Scientist: How does an antibody grip a site where greasy helical side chains sit beside charged residues and exposed loop backbone? The target is an ABC-2 type transport system ATP-binding protein from Anaerobranca, possibly just one domain of it.

Its sequence is: MNKILDISNLKFSYNKDKEIFSNFSLSIKEREKIFLNGPNGSGKTTLFKIMTNIIENDSLTYNLYFKGKNCNFNQIKKSFIYIPDKTYLLEPISGYKNIEFFKLLWKEDDNYYKIVYNLCEAFNLENSLKELVENFSLGMKQKLFLATLLARKGDVILLDEPYNNLDASSREFLTNYLIKERKEAFILASHTLPENISFDKIINL

The starting Fv is: VH: QVQLVQSGAEVKKPGESVKVSCKASGYNFIRSMTHWVRQAPGQGLEWMGWIVPLYNKPQYNEKFKGRVTITADKSTSTAYMELSSLRSEDTAVYYCARLDDLTAYWGQGTTVTVSS VL: DIQMTQSPSSLSASVGDRVTITCKASQNVKDWLAWYQQKPGKAPKLLISSFGKLQSGVPSRFSGSGSGTDFTLTISSLQPEDFATYFCQQQYSYPYTFGQGTKVEIK

Backbone model:
């Protein structure tokens, strides 16, 4: 398996004297399954925000290679499929219109709809998509947001607490989907560790 | 109560621009779609585009060929539509609206008259 | 663009009449079709949203039917306040086009 991403010497702090990363390094190979381990506040979400270029300030320094090319996170941010720990849905419109909005936002082709609707069906959401998202349960919001994000094109999936608010059947589906249906490398940060994932690498923060 | 209050009537000459404002209240403006629709005298309704302030990403009807600019100011809950290079056929009532697939709330309309 | 064609463009009717207005889409819009009522000098009022849902406060004499390309608005017993222009709108894909309108007049 070929190395696709190599971060070295990553240094970052939010404030003076509160360094989150002093000398962090990470390599990712194609199809690699990575668990990001650490207590709350150890920098798991911070790392994902750095990688997706949500965080960019003067304290952030690093060396980055992506597919053999020296670059920065701003240049490759579209290569990440980022599942954040909160949902960012449009609540006073339907599930269907959220899907249309995200398709347009990500500039995806019409195959995006096929993937999203298949995931919604697997999550048992298909009969709820006509309803306003503001009336969805937290679990329904999580399922819809997962479906809209996982249908994006990308090279690496970053999952921050993706199992939150999911019932047992949906957690099982998501786990099997990531292992059996997806070819992208992924990094998972989760308090609820699924039994059926054999990780290739564990990163301790 | 859901309200959309638009700026007043405008009289313009061909080639000029117009910017119509739409102040929203009584709902989550930031996480909603704001649509712009126009109606020429005695004519039907024409969809111009929409914006979601949360993402600050407008979508346009290509008929307007980059003449329309739709923006939002999250701090004032106000959407704007600017139409440039005005022509006499742009004479219309311009509406902002919250057009969900399940509900609709319309501004009062802004008459724009383009005459030489 | 998806073209929306209404029939008829106008009609005359008496109070109590059953009125039927049709809307044809140039391509399949599934059930993403809304109906509006507009009186002179006023913004349109939503009667029936996408998925055929009658809006709160709209009398039950209004109903929508159809899917795909062929849609119908029915007023089962016309009342004096129903004399207006009616528009359909597809909300399936942008630009979200409107029909040209149907004017309902007093006979």
């Amino acid at each position: 398996m070929n190395k696709i991403l190599d971060i070295s010497n990553l240094k970052f702090s939010y404030n003076k004297d509160k360094e989150i990363f002093s000398n962090f390094s990470l390599s990712i190979k194609e199809r690699e399954k990575i668990f990001l381990n650490g207590p709350n506040g150890s920098g798991k979400t911070t790392l994902f925000k750095i990688m997706t270029n949500i965080i960019e300030n003067d304290s952030l320094t690093y060396n980055l290679y992506f597919k053999g090319k020296n670059c920065n996170f701003n240049q490759i941010k579209k290569s990440f499929i980022y599942i954040p720990d909160k949902t960012y849905l449009l609540e006073p419109i339907s599930g269907y219109k959220n899907i249309e909005f995200f398709k347009l936002l990500w500039k995806e082709d019409d195959n995006y709809y096929k993937i999203v609707y298949n995931l919604c069906e697997a999550f048992n959401l298909e009969n709820s998509l006509k309803e306003l998202v503001e009336n969805f349960s937290l679990g329904m919001k999580q399922k819809l947001f997962l479906a809209t994000l996982l249908a994006r094109k990308g090279d690496v999936i970053l999952l921050d607490e993706p199992y939150n608010n999911l019932d047992a059947s949906s957690r099982e589906f998501l786990t099997n989907y990531l292992i059996k249906e997806r070819k992208e490398a992924f990094i998972l940060a989760s308090h609820t560790l699924p039994e059926n994932i054999s990780f290739d690498k564990i990163i301790n923060l | 109560q859901v309200q959309l209050v638009q700026s007043g009537a405008e009289v313009k000459k061909p080639g000029e621009s117009v910017k119509v404002s739409c102040k929203a209240s009584g709902y989550n403006f930031i996480r909603s779609m704001t649509h712009w629709v126009r109606q020429a005298p005695g004519q039907g309704l024409e969809w111009m585009g929409w914006i979601v302030p949360l993402y600050n990403k407008p979508q346009y009807n290509e008929k307007f060929k980059g003449r329309v600019t739709i923006t939002a100011d999250k701090s004032t809950s106000t959407a704007y539509m600017e139409l440039s290079s005005l022509r006499s056929e742009d004479t219309a009532v311009y509406y902002c609206a919250r057009l969900d697939d399940l509900t609709a709330y319309w501004g009062q309309g802004t008459t724009v008259t383009v005459s030489s | 663009d998806i073209q929306m064609t209404q029939s008829p463009s106008s009609l005359s009717a008496s109070v109590g009449d059953r009125v039927t207005i049709t809307c044809k889409a140039s391509q399949n819009v599934k059930d993403w079709l809304a109906w509006y009522q507009q009186k002179p000098g006023k913004a349109p009022k939503l009667l029936i949203s996408s998925f055929g849902k009658l809006q709160s406060g709209v009398p039950s004499r209004f109903s929508g039917s159809g899917s795909g390309t062929d849609f119908t608005l029915t007023i089962s017993s016309l009342q004096p306040e129903d004399f207006a222009t009616y528009f359909c709108q597809q909300q399936y894909s942008y630009p979200y086009t409107f029909g040209q309108g149907t004017k309902v007049e007093i006979k």

Colleague: It has to cover the hydrophobic surface while giving nearby polar groups partners. Numbering is sequential along each chain. Binder residues carry HC or LC, for heavy or light chain, and the rest are the target's. Each candidate is compared with the template, the best design so far. All structures and binding effects here are model predictions, so experiments might show something different.

Scientist: What is the net effect of HC M to F at position 33 with LC Y to F at position 94?

Colleague: A large predicted loss. HC M33, in CDR-H1, rests on target I93, and LC Y94, in CDR-L3, on L104. One swap adds a rigid ring and the other removes a hydroxyl, but the candidate has no reliable pose to show which matters.

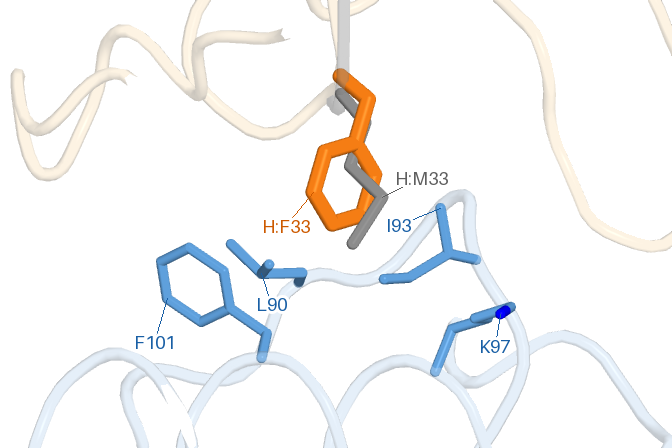
HC M to F at position 33, with the old side chain gray, the new one orange, and target L90, I93, K97 and F101 blue. Each close-up shows one of several predicted models, with close polar atoms joined by dashes; the text follows the consensus of the predictions, so the two can differ.

Scientist: Does HC Y to D at position 55, with LC F to M at position 51, make it bind better?

Colleague: No, it is predicted to bind far worse. HC Y55, in CDR-H2, hydrogen-bonds to the target's Y88 backbone and lies against L90, F101, F102 and L105. LC F51, in CDR-L2, leans on K130. A carboxylate probably suits that greasy patch poorly, though the placement is uncertain and either swap could contribute.

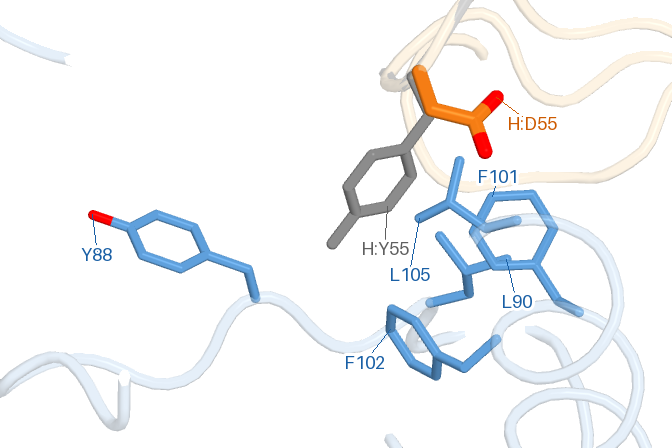
HC Y to D at position 55, laid onto the template's pose, with target Y88, L90, F101, F102 and L105.

Scientist: Is binding preserved, improved or reduced by HC R to S at position 31?

Colleague: Reduced, in the prediction. HC R31, in CDR-H1, hydrogen-bonds to the backbone of target L89. Serine may be too short to reach it, although the model finds no convincing pose.

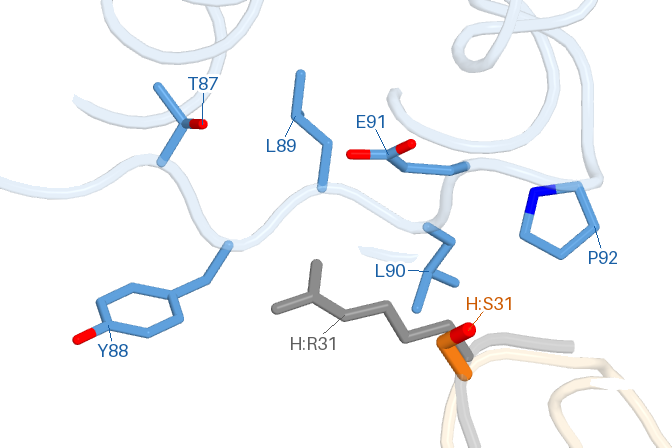
HC R to S at position 31, with the target loop from T87 to P92.

Scientist: Does HC R to G at position 31, with HC D to S at position 101, enhance binding?

Colleague: No, predicted binding drops sharply. Glycine has no side chain to offer target L89, while HC D101, in CDR-H3, normally hydrogen-bonds to S94 and sits against K97. Two polar anchors may be weakened at once, but the new geometry is unresolved.

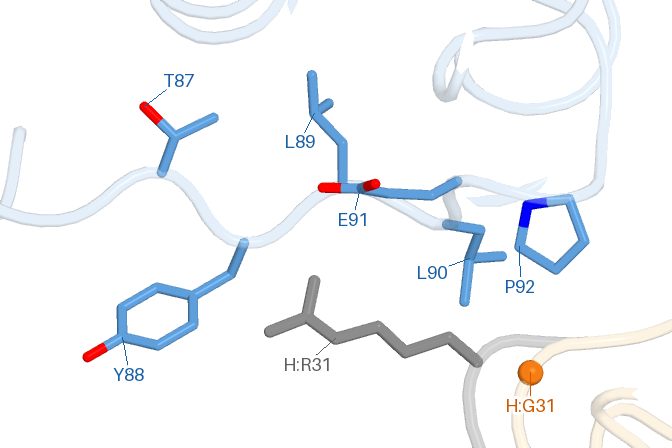
HC R to G at position 31, with the target loop from T87 to P92.

Scientist: What's the outcome of HC R to Y at position 98?

Colleague: A large reduction in predicted binding, with no dependable pose. HC R98 only grazes target P92, so its contacts don't explain this. Sitting at the base of CDR-H3, it may support the loop's shape.

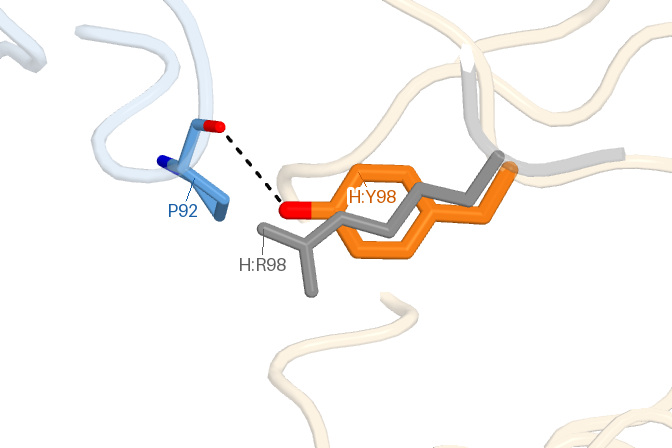
HC R to Y at position 98, with target P92.

Scientist: Does binding rise after HC D to E at position 100 and LC D to E at position 31?

Colleague: No, it is expected to fall. HC D100, in CDR-H3, touches target I93, while LC D31, in CDR-L1, has no lasting contact. Both swaps keep the charge and add a methylene. Length may matter, but the pose is too uncertain to say where.

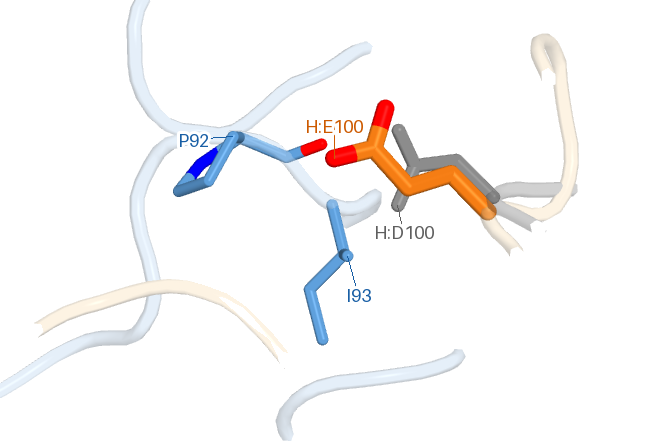
HC D to E at position 100, with target P92 and I93.

Scientist: And the net effect of LC Y to M at position 94 alone?

Colleague: A large computed loss. The ring lying on target L104 becomes a flexible chain, and the model no longer docks the antibody with confidence. Hydrophobicity alone seems insufficient here.

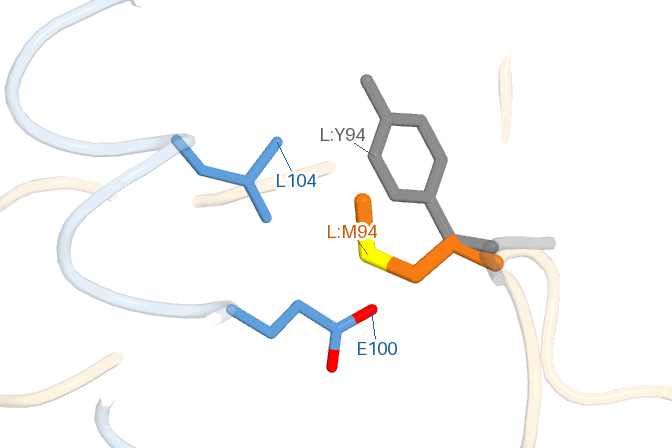
LC Y to M at position 94, with target E100 and L104.

Scientist: Does HC Y to K at position 55 make it bind better?

Colleague: No, predicted binding is far worse, and no trustworthy pose emerges. With this swap isolated, the tyrosine clearly counts in the model. Lysine presumably cannot replace both the bond to target Y88 and the broad cover over L90, F101, F102 and L105.

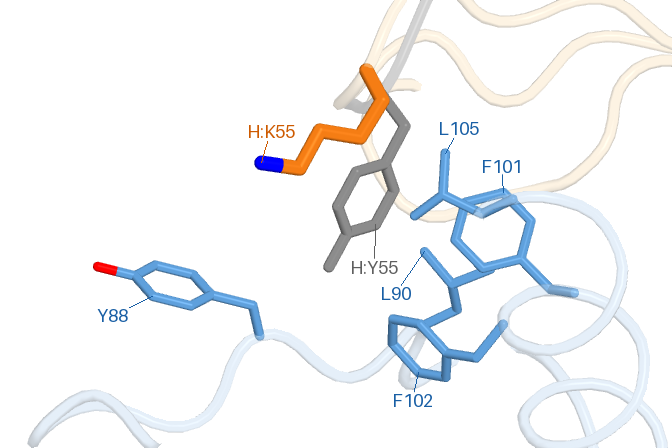
HC Y to K at position 55, with target Y88, L90, F101, F102 and L105.

Scientist: Is binding preserved, improved or reduced by HC V to G at position 52 with HC K to W at position 57?

Colleague: Greatly reduced, the model predicts. Both are in CDR-H2, where HC V52 meets target L90 and F101, and HC K57 meets L105. Glycine could leave a hole, or tryptophan could be too bulky. Without a settled pose, the two can't be separated.

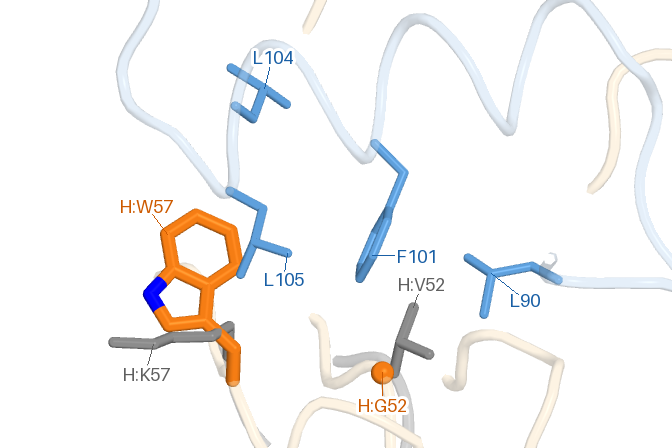
HC K to W at position 57 and HC V to G at position 52, with target L90, F101, L104 and L105.

Scientist: Does HC M to Q at position 33, with HC A to G at position 104, enhance binding?

Colleague: No, it lowers predicted binding. Glutamine puts a neutral amide where methionine met target I93. HC A104 makes no regular contact, though glycine might loosen CDR-H3. Both explanations are guesses, since the pose is unreliable.

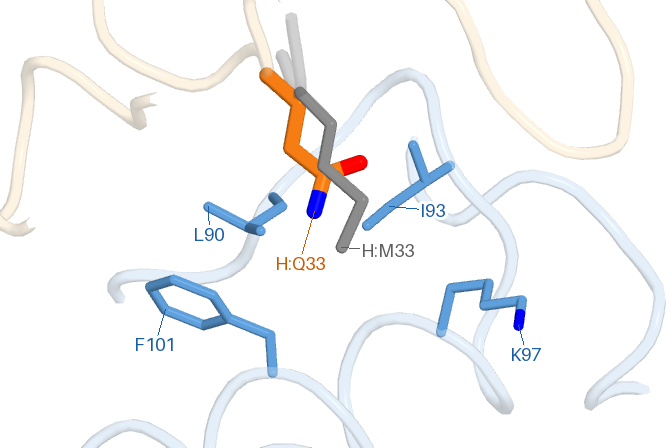
HC M to Q at position 33, with target L90, I93, K97 and F101.

Scientist: What comes of HC R to E at position 98 with LC Y to K at position 94?

Colleague: A steep predicted reduction, with the docking left in doubt. One swap reverses a charge that only brushes target P92, and the other replaces the ring on L104 with a charged chain. Both positions have already suffered from single swaps, so either could be responsible.

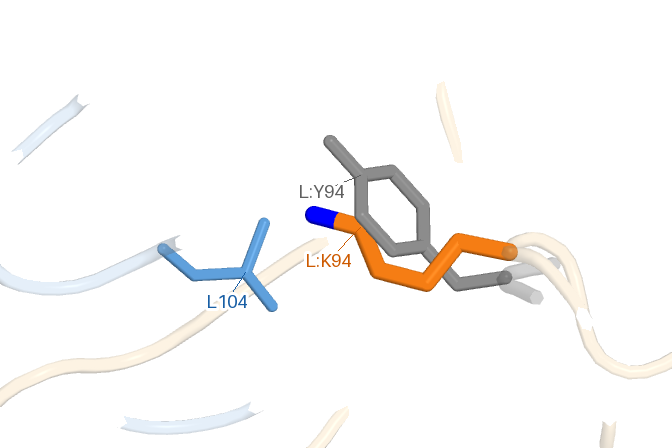
LC Y to K at position 94, laid onto the template's pose, with target L104.

Scientist: Does binding rise after HC M to R at position 33 and LC Y to P at position 94?

Colleague: Yes, predicted binding rises greatly, and this becomes the template. HC R33 keeps methionine's contact with target I93, adds L90 and forms a salt bridge with E100. LC P94 still touches L104. HC R31 also gains a salt bridge, packing and a backbone-to-backbone hydrogen bond with E91.

Scientist: Why might that pair suit the site?

Colleague: Arginine's long stem can lie on hydrophobic residues while its tip reaches an acid, a pairing that phenylalanine and glutamine cannot offer. Proline may stiffen CDR-L3 as the other replacements would not. Neither swap appears alone, so they share the credit.

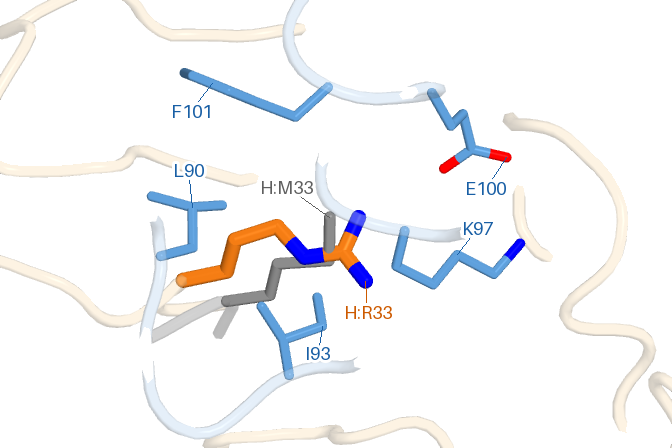
HC M to R at position 33, with target L90, I93, K97, E100 and F101.

Scientist: On that template, what is the net effect of HC L to T at position 54 with HC D to P at position 100?

Colleague: A predicted loss. HC L54, in CDR-H2, rests on target Y88, and the smaller threonine loses that contact. HC P100 skims P92 and I93, where aspartate now skims only P92. HC R31 also stops packing against E91. Weaker cover of this target loop may be the cost, from either swap.

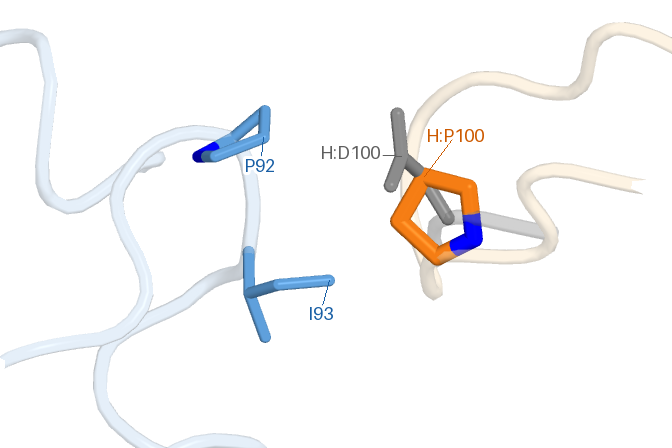
HC D to P at position 100, with target P92 and I93.

Scientist: Does HC K to F at position 57 make it bind better?

Colleague: Yes, predicted binding goes up greatly, and this is the new template. Lysine touches only target L105, whereas phenylalanine covers F101, L104 and L105. A flat, uncharged ring probably suits that helical face. The earlier tryptophan is larger and came with another swap on an older template, so it doesn't rule out aromatics.

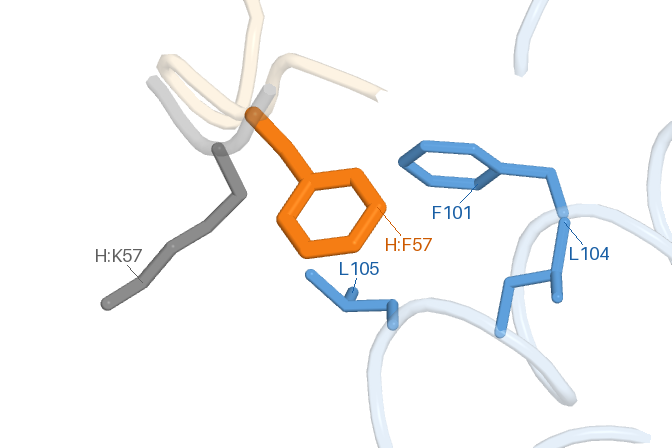
HC K to F at position 57, with target F101, L104 and L105.

Scientist: Is binding preserved, improved or reduced by LC S to R at position 93?

Colleague: Roughly preserved in the prediction, so the template stays. This CDR-L3 serine hardly reaches target E100. Arginine forms a salt bridge with it and contacts Y113, but also approaches the positive K97. Attraction and repulsion may cancel.

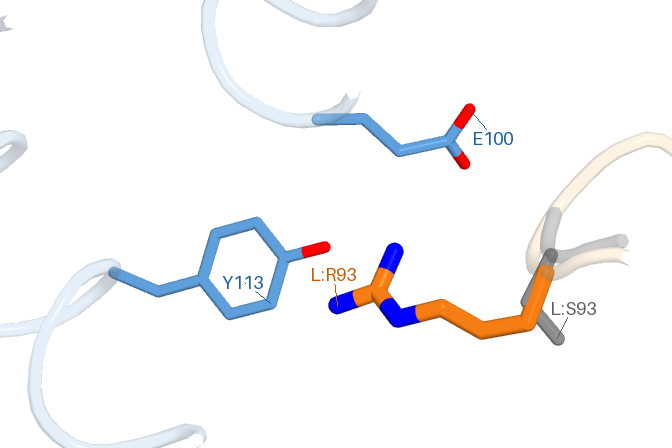
LC S to R at position 93, with target E100 and Y113.

Scientist: Which design is best overall?

Colleague: The one carrying HC R33, HC F57 and LC P94. It is predicted to bind far better than the start, with a confidently modelled interface.

Its sequence is: VH: QVQLVQSGAEVKKPGESVKVSCKASGYNFIRSRTHWVRQAPGQGLEWMGWIVPLYNFPQYNEKFKGRVTITADKSTSTAYMELSSLRSEDTAVYYCARLDDLTAYWGQGTTVTVSS VL: DIQMTQSPSSLSASVGDRVTITCKASQNVKDWLAWYQQKPGKAPKLLISSFGKLQSGVPSRFSGSGSGTDFTLTISSLQPEDFATYFCQQQYSPPYTFGQGTKVEIK

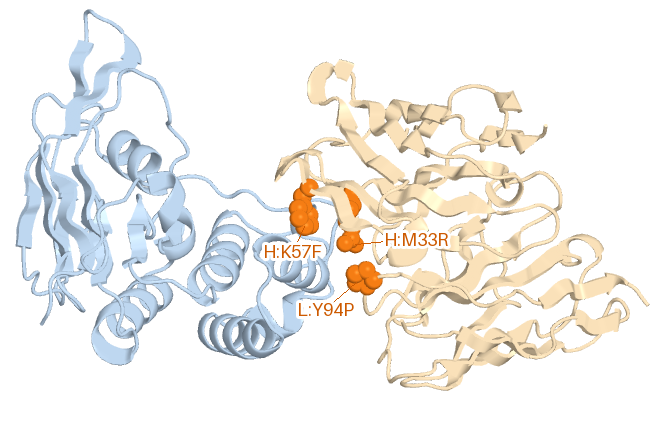
The whole final complex, with the target pale blue, the binder pale orange and side chains that differ from the start as orange spheres.

Scientist: So what does this target want from a binder?

Colleague: The predictions favor aromatic and aliphatic cover from CDR-H2. HC Y55 and HC F57, supported by HC W50 and HC V52, cover the patch around target F101, L104 and L105, while HC L54 rests on Y88. They also favor long positive side chains, with HC R31 reaching E91 and the loop backbone, and HC R33 reaching E100, in combination with LC P94 against L104. HC D101 supplies a hydrogen bond to S94, while LC W32 and LC Y96 meet target K97 and E100 respectively.

They argue against charge at HC position 55, shortening HC R31, and replacing HC R98 despite its slight contact. An extra salt bridge is expected to offer little if it also brings positive charge close to target K97.